# Designing a nanobody against a bAvd-like domain-containing protein

The target is a bAvd-like domain-containing protein from the unclassified Parcubacteria group.

Target sequence: MLDYADLVIFQKTYDLTLRMYPVISRFPKNQRYVLGQRIENILVSMILDIVEINKERGRDRSIKMKVLSDNLDDLKVLVRLAKDLRFISIKKYAIFIEKISEIGKLLGGWQKTLI

Starting nanobody, numbered sequentially along the chain: QVQLQESGGGLVQAGGSLTLSCAVSGLTSSIGYLGWFRQAPGKEREFVAAINVLGGSTYYTDSVKGRFTISRDNAKNTVFLQMNSLKPEDTAVYYCAALEYLFGAGIHGKDKYAYWGQGTQVTVSS

Predicted starting complex, target first:
Amino acid sequence: MLDYADLVIFQKTYDLTLRMYPVISRFPKNQRYVLGQRIENILVSMILDIVEINKERGRDRSIKMKVLSDNLDDLKVLVRLAKDLRFISIKKYAIFIEKISEIGKLLGGWQKTLI
Amino acid sequence: QVQLQESGGGLVQAGGSLTLSCAVSGLTSSIGYLGWFRQAPGKEREFVAAINVLGGSTYYTDSVKGRFTISRDNAKNTVFLQMNSLKPEDTAVYYCAALEYLFGAGIHGKDKYAYWGQGTQVTVSS
């Protein structure tokens, strides 16, 4: 079993977090506490979810992967909202959505290793 | 401070239905999930159901799937557990609990939940 730091899904999720945090820090002050903080919480939770999934060898792994998948879906919605509110540019939105979609494909591949 | 107060417990016959409510106050953006646990006499507190407060995704332990439904009224900050087709095995004290997003992979484990209600008794007679 690979260490979590060797997993491509971890590396991509960690990189996305590093790229998004500075962008969120520039949200309008009151939206940073509402929308920004929610996005930050999801990003960090996904990193920790991957660590926990990598430790899991039983049926709980599929539950944990569902939690991660649901967090990815929620993140897409919130990033779109940030774009629609003009807190991020259309260009940054496209980059973030592409990275989120890539993580989703990696999760799908990771789920197949359970079979 | 996150505060949770359960209500709606009681005595019900097997096959019957009951709705539990949990009034929630003090939610912060770090809280990602609201859930229900139960504890039968002499047993450990066990996961029943949870709901993601943002996207509304639901999670259930296998023994309650198809019989129990967790839901949330965002306007009133209330979480519900609709319990149908109740069995004597469902007899327990039911607890409402809150989990931070950081611990989402631990959604089924009592040890990750930091906030708990006082509990409400559900008794299912045969």
């Amino acid at each position: 079993m690979l260490d979590y730091a060797d997993l491509v899904i971890f590396q991509k999720t960690y990189d996305l977090t590093l790229r998004m945090y500075p962008v969120i820090s520039r949200f309008p002050k009151n939206q940073r506490y509402v929308l920004g903080q929610r996005i930050e919480n999801i990003l960090v939770s996904m990193i920790l979810d991957i660590v926990e999934i990598n430790k899991e060898r039983g049926r709980d792994r599929s539950i944990k992967m569902k939690v991660l998948s649901d967090n990815l879906d929620d993140l897409k919605v919130l990033v779109r909202l940030a774009k629609d509110l003009r807190f991020i540019s259309i260009k940054k939105y496209a980059i973030f959505i592409e990275k989120i979609s890539e993580i989703g494909k990696l999760l799908g591949g990771w789920q197949k290793t359970l079979i | 401070q996150v505060q949770l107060q359960e209500s709606g417990g009681g005595l019900v016959q097997a096959g019957g239905s009951l709705t539990l409510s949990c009034a929630v106050s003090g939610l912060t953006s770090s809280i990602g999930y609201l859930g229900w646990f139960r504890q039968a006499p002499g047993k450990e507190r066990e996961f029943v159901a949870a709901i993601n407060v943002l996207g509304g995704s639901t999670y259930y332990t296998d023994s309650v799937k198809g019989r129990f439904t967790i839901s949330r009224d965002n306007a009133k900050n209330t979480v519900f557990l609709q319990m149908n087709s109740l069995k004597p095995e469902d007899t327990a004290v039911y607890y409402c609990a809150a989990l931070e997003y950081l611990f989402g992979a631990g959604i089924h484990g009592k040890d990750k939940y930091a906030y708990w209600g006082q509990g409400t008794q559900v008794t299912v007679s045969s």

All structures and outcomes here are computational predictions, and none comes from a laboratory measurement.

## The CDR3 loop

The first candidate carries p.Gly104Gln in the binder's CDR3. In the starting nanobody, which serves as the parent sequence, Gly104 only grazes the target's Asp49 and Val67. The variant's predicted grip on the target loosens. The model cannot place the binder reliably, so there are no new contacts to interpret. Glycine fits tight spaces and allows unusual backbone angles, and glutamine may be too large or too restrictive here. The parent sequence is kept.

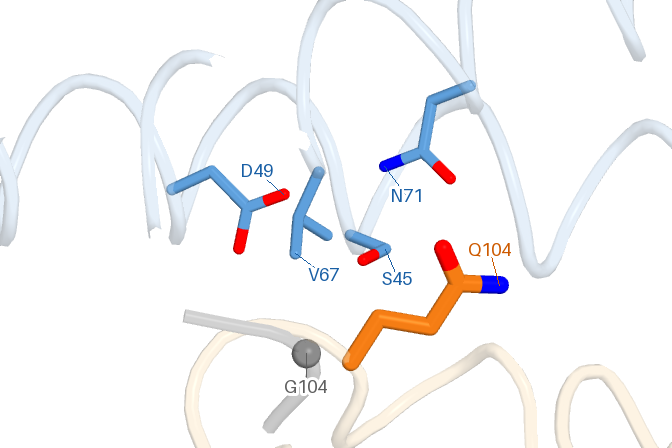
The p.Gly104Gln site beside target Ser45, Asp49, Val67 and Asn71, with the old side chain gray, the new one orange and target residues blue. Here and below, any dashes link polar atoms that lie close in one sampled model; only those that persist from model to model count as bonds in the text.

The next change, p.Tyr101Asn, replaces a CDR3 ring that rests against the target's Asn41. It is predicted to disfavor complex formation, and again no dependable binding arrangement emerges. A short amide probably cannot supply the broad packing surface of an aromatic ring. Tyr101 stays.

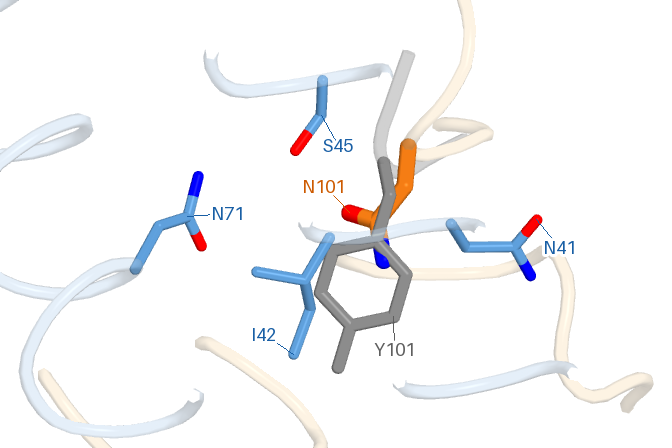
The p.Tyr101Asn variant laid onto the earlier design's pose, with target Asn41, Ile42, Ser45 and Asn71.

## Around the target's Asp70 and Asp74

In CDR2, p.Asn52Arg alters a residue that hydrogen-bonds to the target's Asp74. If this change is made, the binder is expected to bind the target better. Arg52 forms a salt bridge with Asp74, hydrogen-bonds to Asn71 and packs against both Asp70 and Asn71. A long, positively charged side chain appears well matched to this acidic patch. The gain comes despite the loss of CDR1 hydrogen bonds, from Ser29 to target Gln37 and Asn41 and from Tyr33 to target Asn71. This candidate becomes the parent sequence.

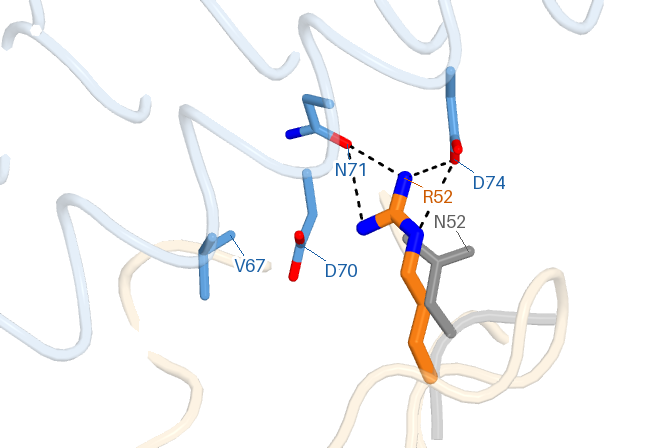
The p.Asn52Arg change with target Val67, Asp70, Asn71 and Asp74.

The following candidate combines p.Tyr59Phe in CDR2 with p.Gly106Asn in CDR3. Tyr59 packs against the target's Lys66 and Val67 and hydrogen-bonds to Asp70, while Gly106 has no consistent contact. The modelled grip of the double variant tightens. Phe59 keeps the packing but lacks the hydroxyl for the hydrogen bond, and Asn106 lightly brushes target Glu52 and Lys64. Nearby, the binder's Ala105 switches its backbone hydrogen bond from Asp49 to Lys64, and Ile107 eases away from Val67. The tyrosine hydroxyl thus seems dispensable, although neither change can be credited individually. Both enter the parent sequence.

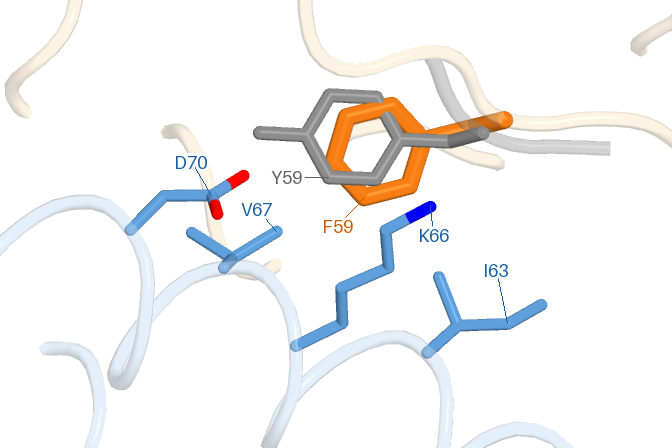
The p.Tyr59Phe change with target Ile63, Lys66, Val67 and Asp70.

In CDR1, p.Tyr33Arg replaces a ring that now makes only glancing contact with the target's Val67. This change is predicted to strongly disfavor complex formation, and the model finds no convincing complex. So faint a contact does not explain so large an effect. The ring may support the neighboring loops, or a second positive charge may sit poorly near the binder's Arg52. Tyr33 is retained.

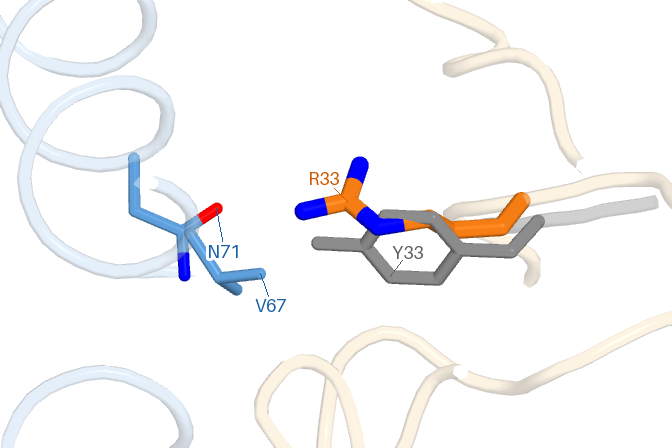
The p.Tyr33Arg change with target Val67 and Asn71.

Back in CDR2, p.Ser57Gly removes the side chain of a residue that hydrogen-bonds to the target's Asp70. If it is made, the binder is expected to bind much worse. The variant has no well-defined position on the target. Serine's hydroxyl may be an important partner for Asp70, especially now that position 59 offers none, and glycine could also make the loop too flexible. The parent sequence keeps Ser57.

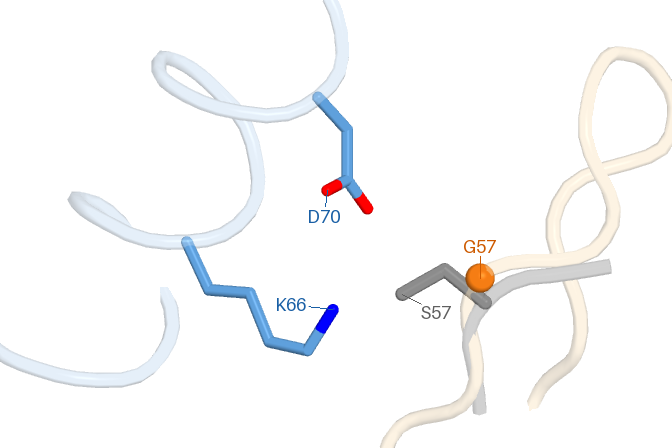
The p.Ser57Gly change with target Lys66 and Asp70.

## CDR3 and the target's nonpolar side chains

The change p.Leu102Thr shortens a binder side chain that lies against the target's Val44 and Leu48. The predicted grip of this variant loosens. Thr102 gives up that packing and makes a backbone hydrogen bond to Ser45. Elsewhere, the binder's Asn106 gains a hydrogen bond to target Glu52, and Ala105 stops packing on Lys64. The new polar contacts apparently do not compensate for uncovering a hydrophobic patch, and the candidate is set aside.

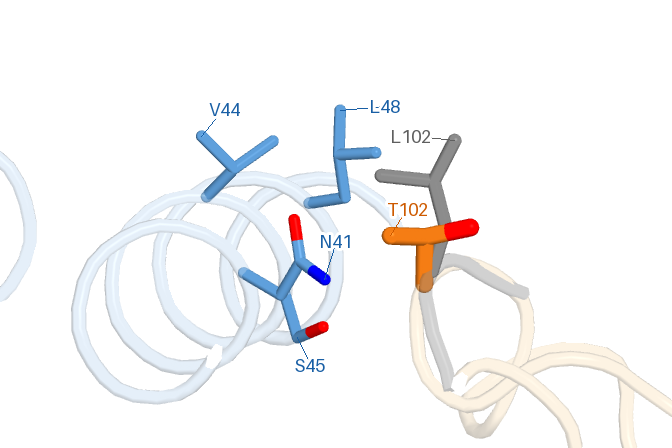
The p.Leu102Thr change with target Asn41, Val44, Ser45 and Leu48.

Further along the loop, p.Ile107Pro replaces a residue that just reaches the target's Ile63 and Val67. The prediction is that it strongly disfavors complex formation, with no trustworthy placement of the binder. Such light contacts hardly account for the result. Proline restricts the backbone and removes its amide hydrogen, so it may distort the loop that presents Ala105 and His108. Ile107 remains.

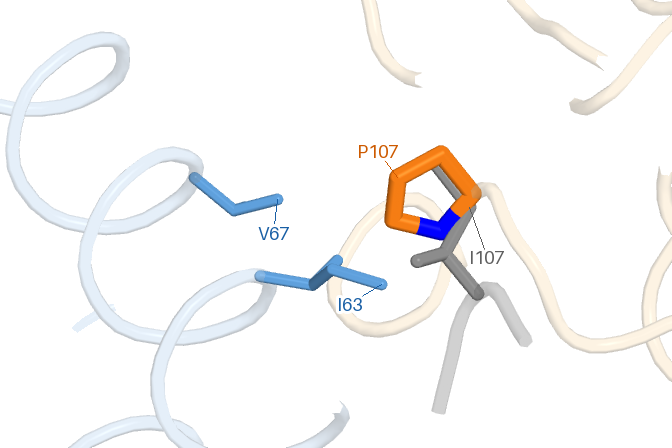
The p.Ile107Pro change with target Ile63 and Val67.

Another candidate, p.Leu102His, puts a polar ring in place of the leucine packed against target Val44 and Leu48. With this change, the binder is expected to bind worse. His102 packs on Asn41 and Val44 but misses Leu48, and the backbone hydrogen bond from the binder's Ala105 to Lys64 disappears. Threonine and histidine differ in size and shape, yet both are more polar than leucine and both lose Leu48. This suggests that the site needs a hydrophobic side chain with enough reach, and Leu102 is kept.

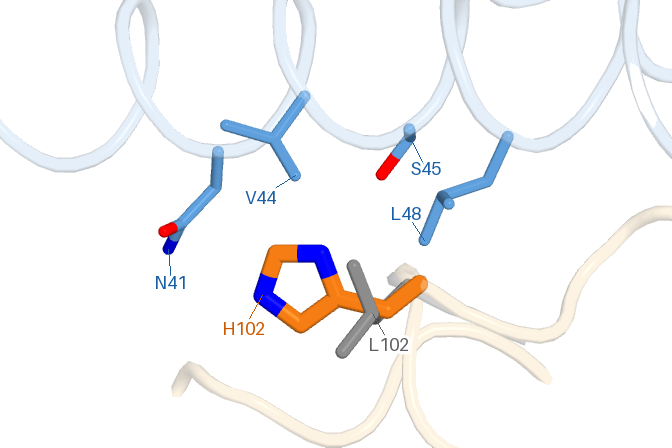
The p.Leu102His change with target Asn41, Val44, Ser45 and Leu48.

## The acidic patches facing CDR2 and CDR3

With p.Arg52Trp, an indole replaces the binder's arginine, which packs on target Asp70 and Asn71, hydrogen-bonds to Asn71 and pairs with the charge of Asp74. The variant's computed grip loosens sharply, and no reliable complex is found. Tryptophan is large but uncharged and comparatively rigid, so bulk alone does not seem to satisfy this site. Arg52 stays.

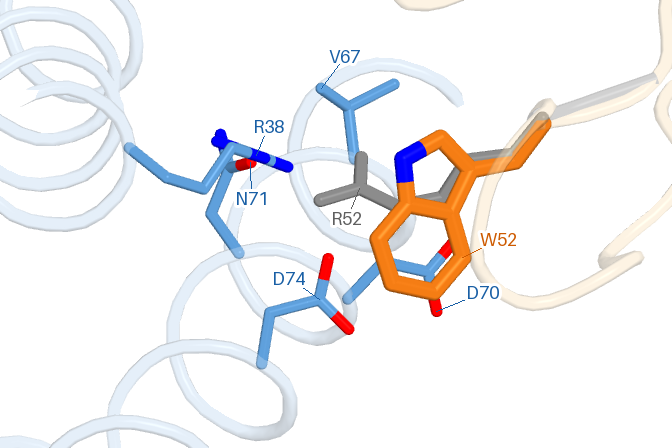
The p.Arg52Trp variant laid onto the earlier design's pose, with target Arg38, Val67, Asp70, Asn71 and Asp74.

In CDR3, p.His108Leu exchanges a residue that both packs against and hydrogen-bonds to the target's Asp60. This change is predicted to favor complex formation. Leu108 still lies against Asp60 and now also packs on Ile63. That nonpolar contact may outweigh the lost hydrogen bond, which water can replace if the aspartate stays exposed. The improvement holds even though the binder's Ala105 loses its packing and backbone hydrogen bond with Lys64 in this model. Leu108 joins the parent sequence.

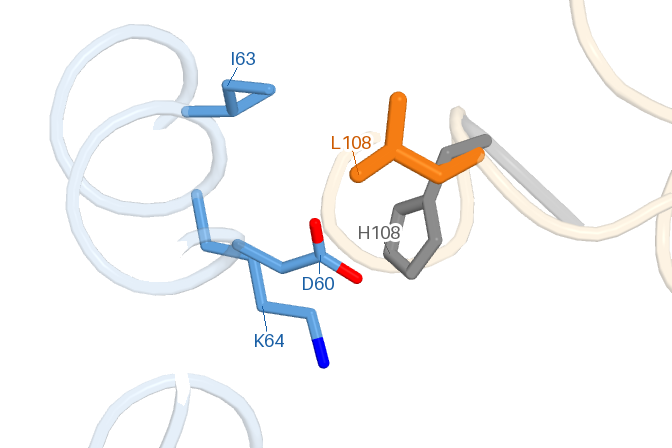
The p.His108Leu change with target Asp60, Ile63 and Lys64.

In CDR2, p.Leu54Ser exchanges a residue that packs against the target's Asp74. If this change is made, the binder is predicted to bind better. Ser54 hydrogen-bonds to Asp74, which now has a second polar partner alongside the binder's Arg52. A hydroxyl plausibly suits the carboxylate better than a hydrocarbon does. The contrast with position 108 is useful: leucine there reaches a nonpolar neighbor, whereas here it packs only on the aspartate. Ser54 is carried forward.

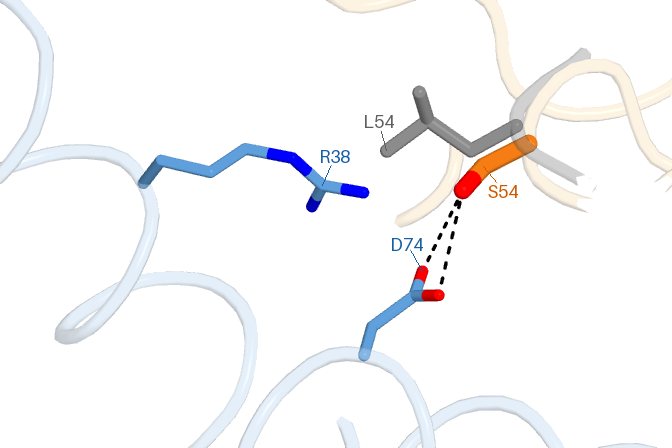
The p.Leu54Ser change with target Arg38 and Asp74.

The next candidate carries p.Arg52Gln. In the parent sequence, Arg52 packs on target Asp70 and keeps its Asn71 hydrogen bond and Asp74 salt bridge, but it also lies near the like-charged Arg38. The modelled grip of the variant loosens greatly. Gln52 still packs on Asp70 and hydrogen-bonds to Asp74, but the salt bridge and the bond to Asn71 are gone. Those interactions appear to be worth far more than any relief from repulsion by Arg38. The parent sequence is unchanged.

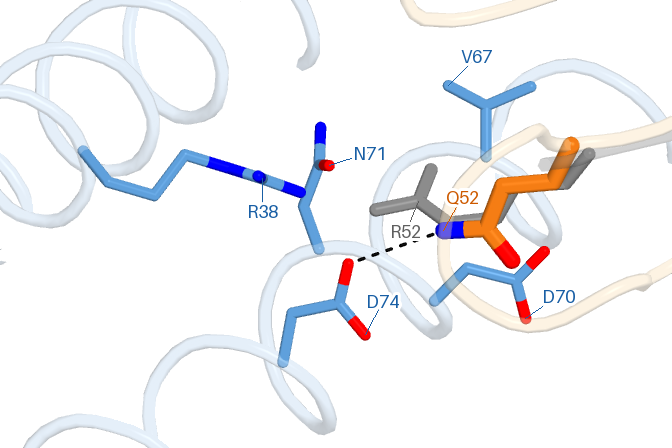
The p.Arg52Gln change with target Arg38, Val67, Asp70, Asn71 and Asp74.

The change p.Arg52Asn restores the starting residue in place of the same arginine, with its contacts to target Asp70, Asn71 and Asp74. It is predicted to strongly disfavor complex formation. Although Asn52 bonds to Asp74 in the starting nanobody, the model now cannot settle on a complex, perhaps because the evolving interface has come to depend on arginine. Asparagine, glutamine and tryptophan all lack its positive charge, the simplest explanation for their shared result. Arg52 is retained.

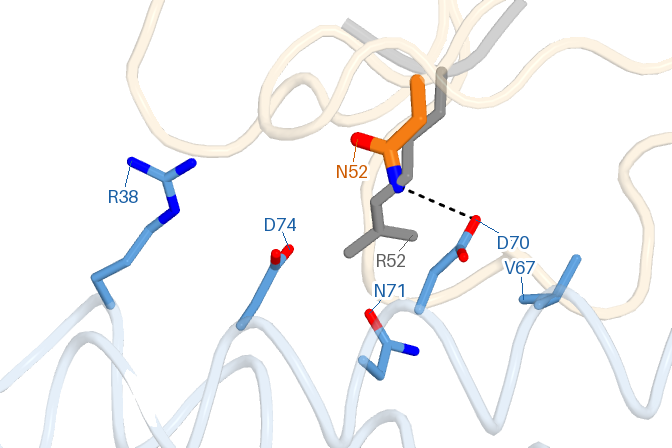
The p.Arg52Asn change with target Arg38, Val67, Asp70, Asn71 and Asp74.

## The surface around the target's Val67

In p.Phe59Gln, an amide replaces the binder ring that covers target Ile63, Lys66 and Val67. If it is made, the binder is expected to bind worse. Gln59 still packs on Ile63 and Lys66 but loses Val67. The binder's Ser57 gains a hydrogen bond to Lys66, while the backbone of Thr58 loses one. Tyrosine and phenylalanine both reach Val67, which suggests that the aromatic surface is what matters. Phe59 is kept.

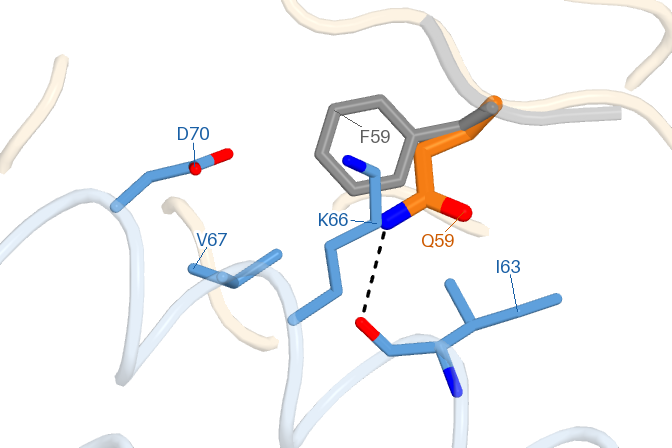
The p.Phe59Gln change with target Ile63, Lys66, Val67 and Asp70.

## The resulting design

The best design carries p.Asn52Arg, p.Leu54Ser, p.Tyr59Phe, p.Gly106Asn and p.His108Leu. It is predicted to bind far better than the starting nanobody, although its modelled interface is only moderately certain.

Final sequence: QVQLQESGGGLVQAGGSLTLSCAVSGLTSSIGYLGWFRQAPGKEREFVAAIRVSGGSTFYTDSVKGRFTISRDNAKNTVFLQMNSLKPEDTAVYYCAALEYLFGANILGKDKYAYWGQGTQVTVSS

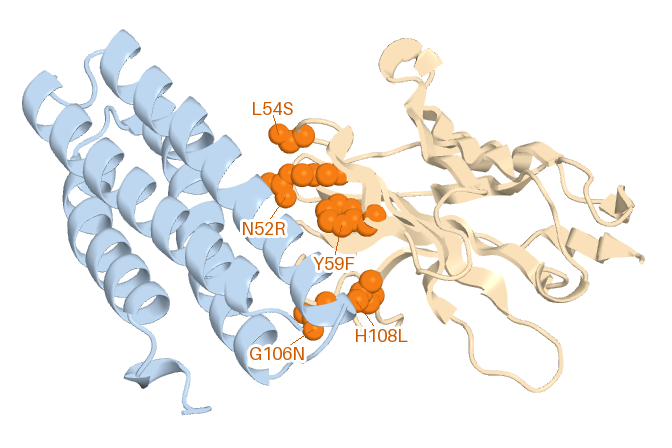
The whole final complex, with the target pale blue, the binder pale orange and side chains that differ from the start as orange spheres.

## What the target wants from a binder

On this helical surface, the predictions favor polar partners for the target's Asp70, Asn71 and Asp74. Binder position 52 is best served by arginine, with its reach and positive charge, while serines at 54 and 57 offer hydroxyls to Asp74 and Asp70, respectively.

Elsewhere the predictions favor packing: an aromatic ring at binder position 59 over Ile63, Lys66 and Val67, leucine at 102 against Leu48, and leucine at 108 against Asp60 and Ile63. Tyr101, which rests on target Arg38 in the final model, is also worth keeping. That model shows further contacts whose value is untested: a salt bridge from the binder's framework Asp62 to target Arg59, packing of Ala105 on target Asp49 and Glu52, and backbone hydrogen bonds from Thr58 to Lys66 and, once again, from Ala105 to Lys64.

The predictions argue against neutral residues at binder position 52, glycine at 57, and polar replacements for the packing side chains at 59, 101 and 102. They also disfavor arginine at 33, glutamine at 104 and proline at 107, where the original residues make little contact with the target but may help to shape the binding loops.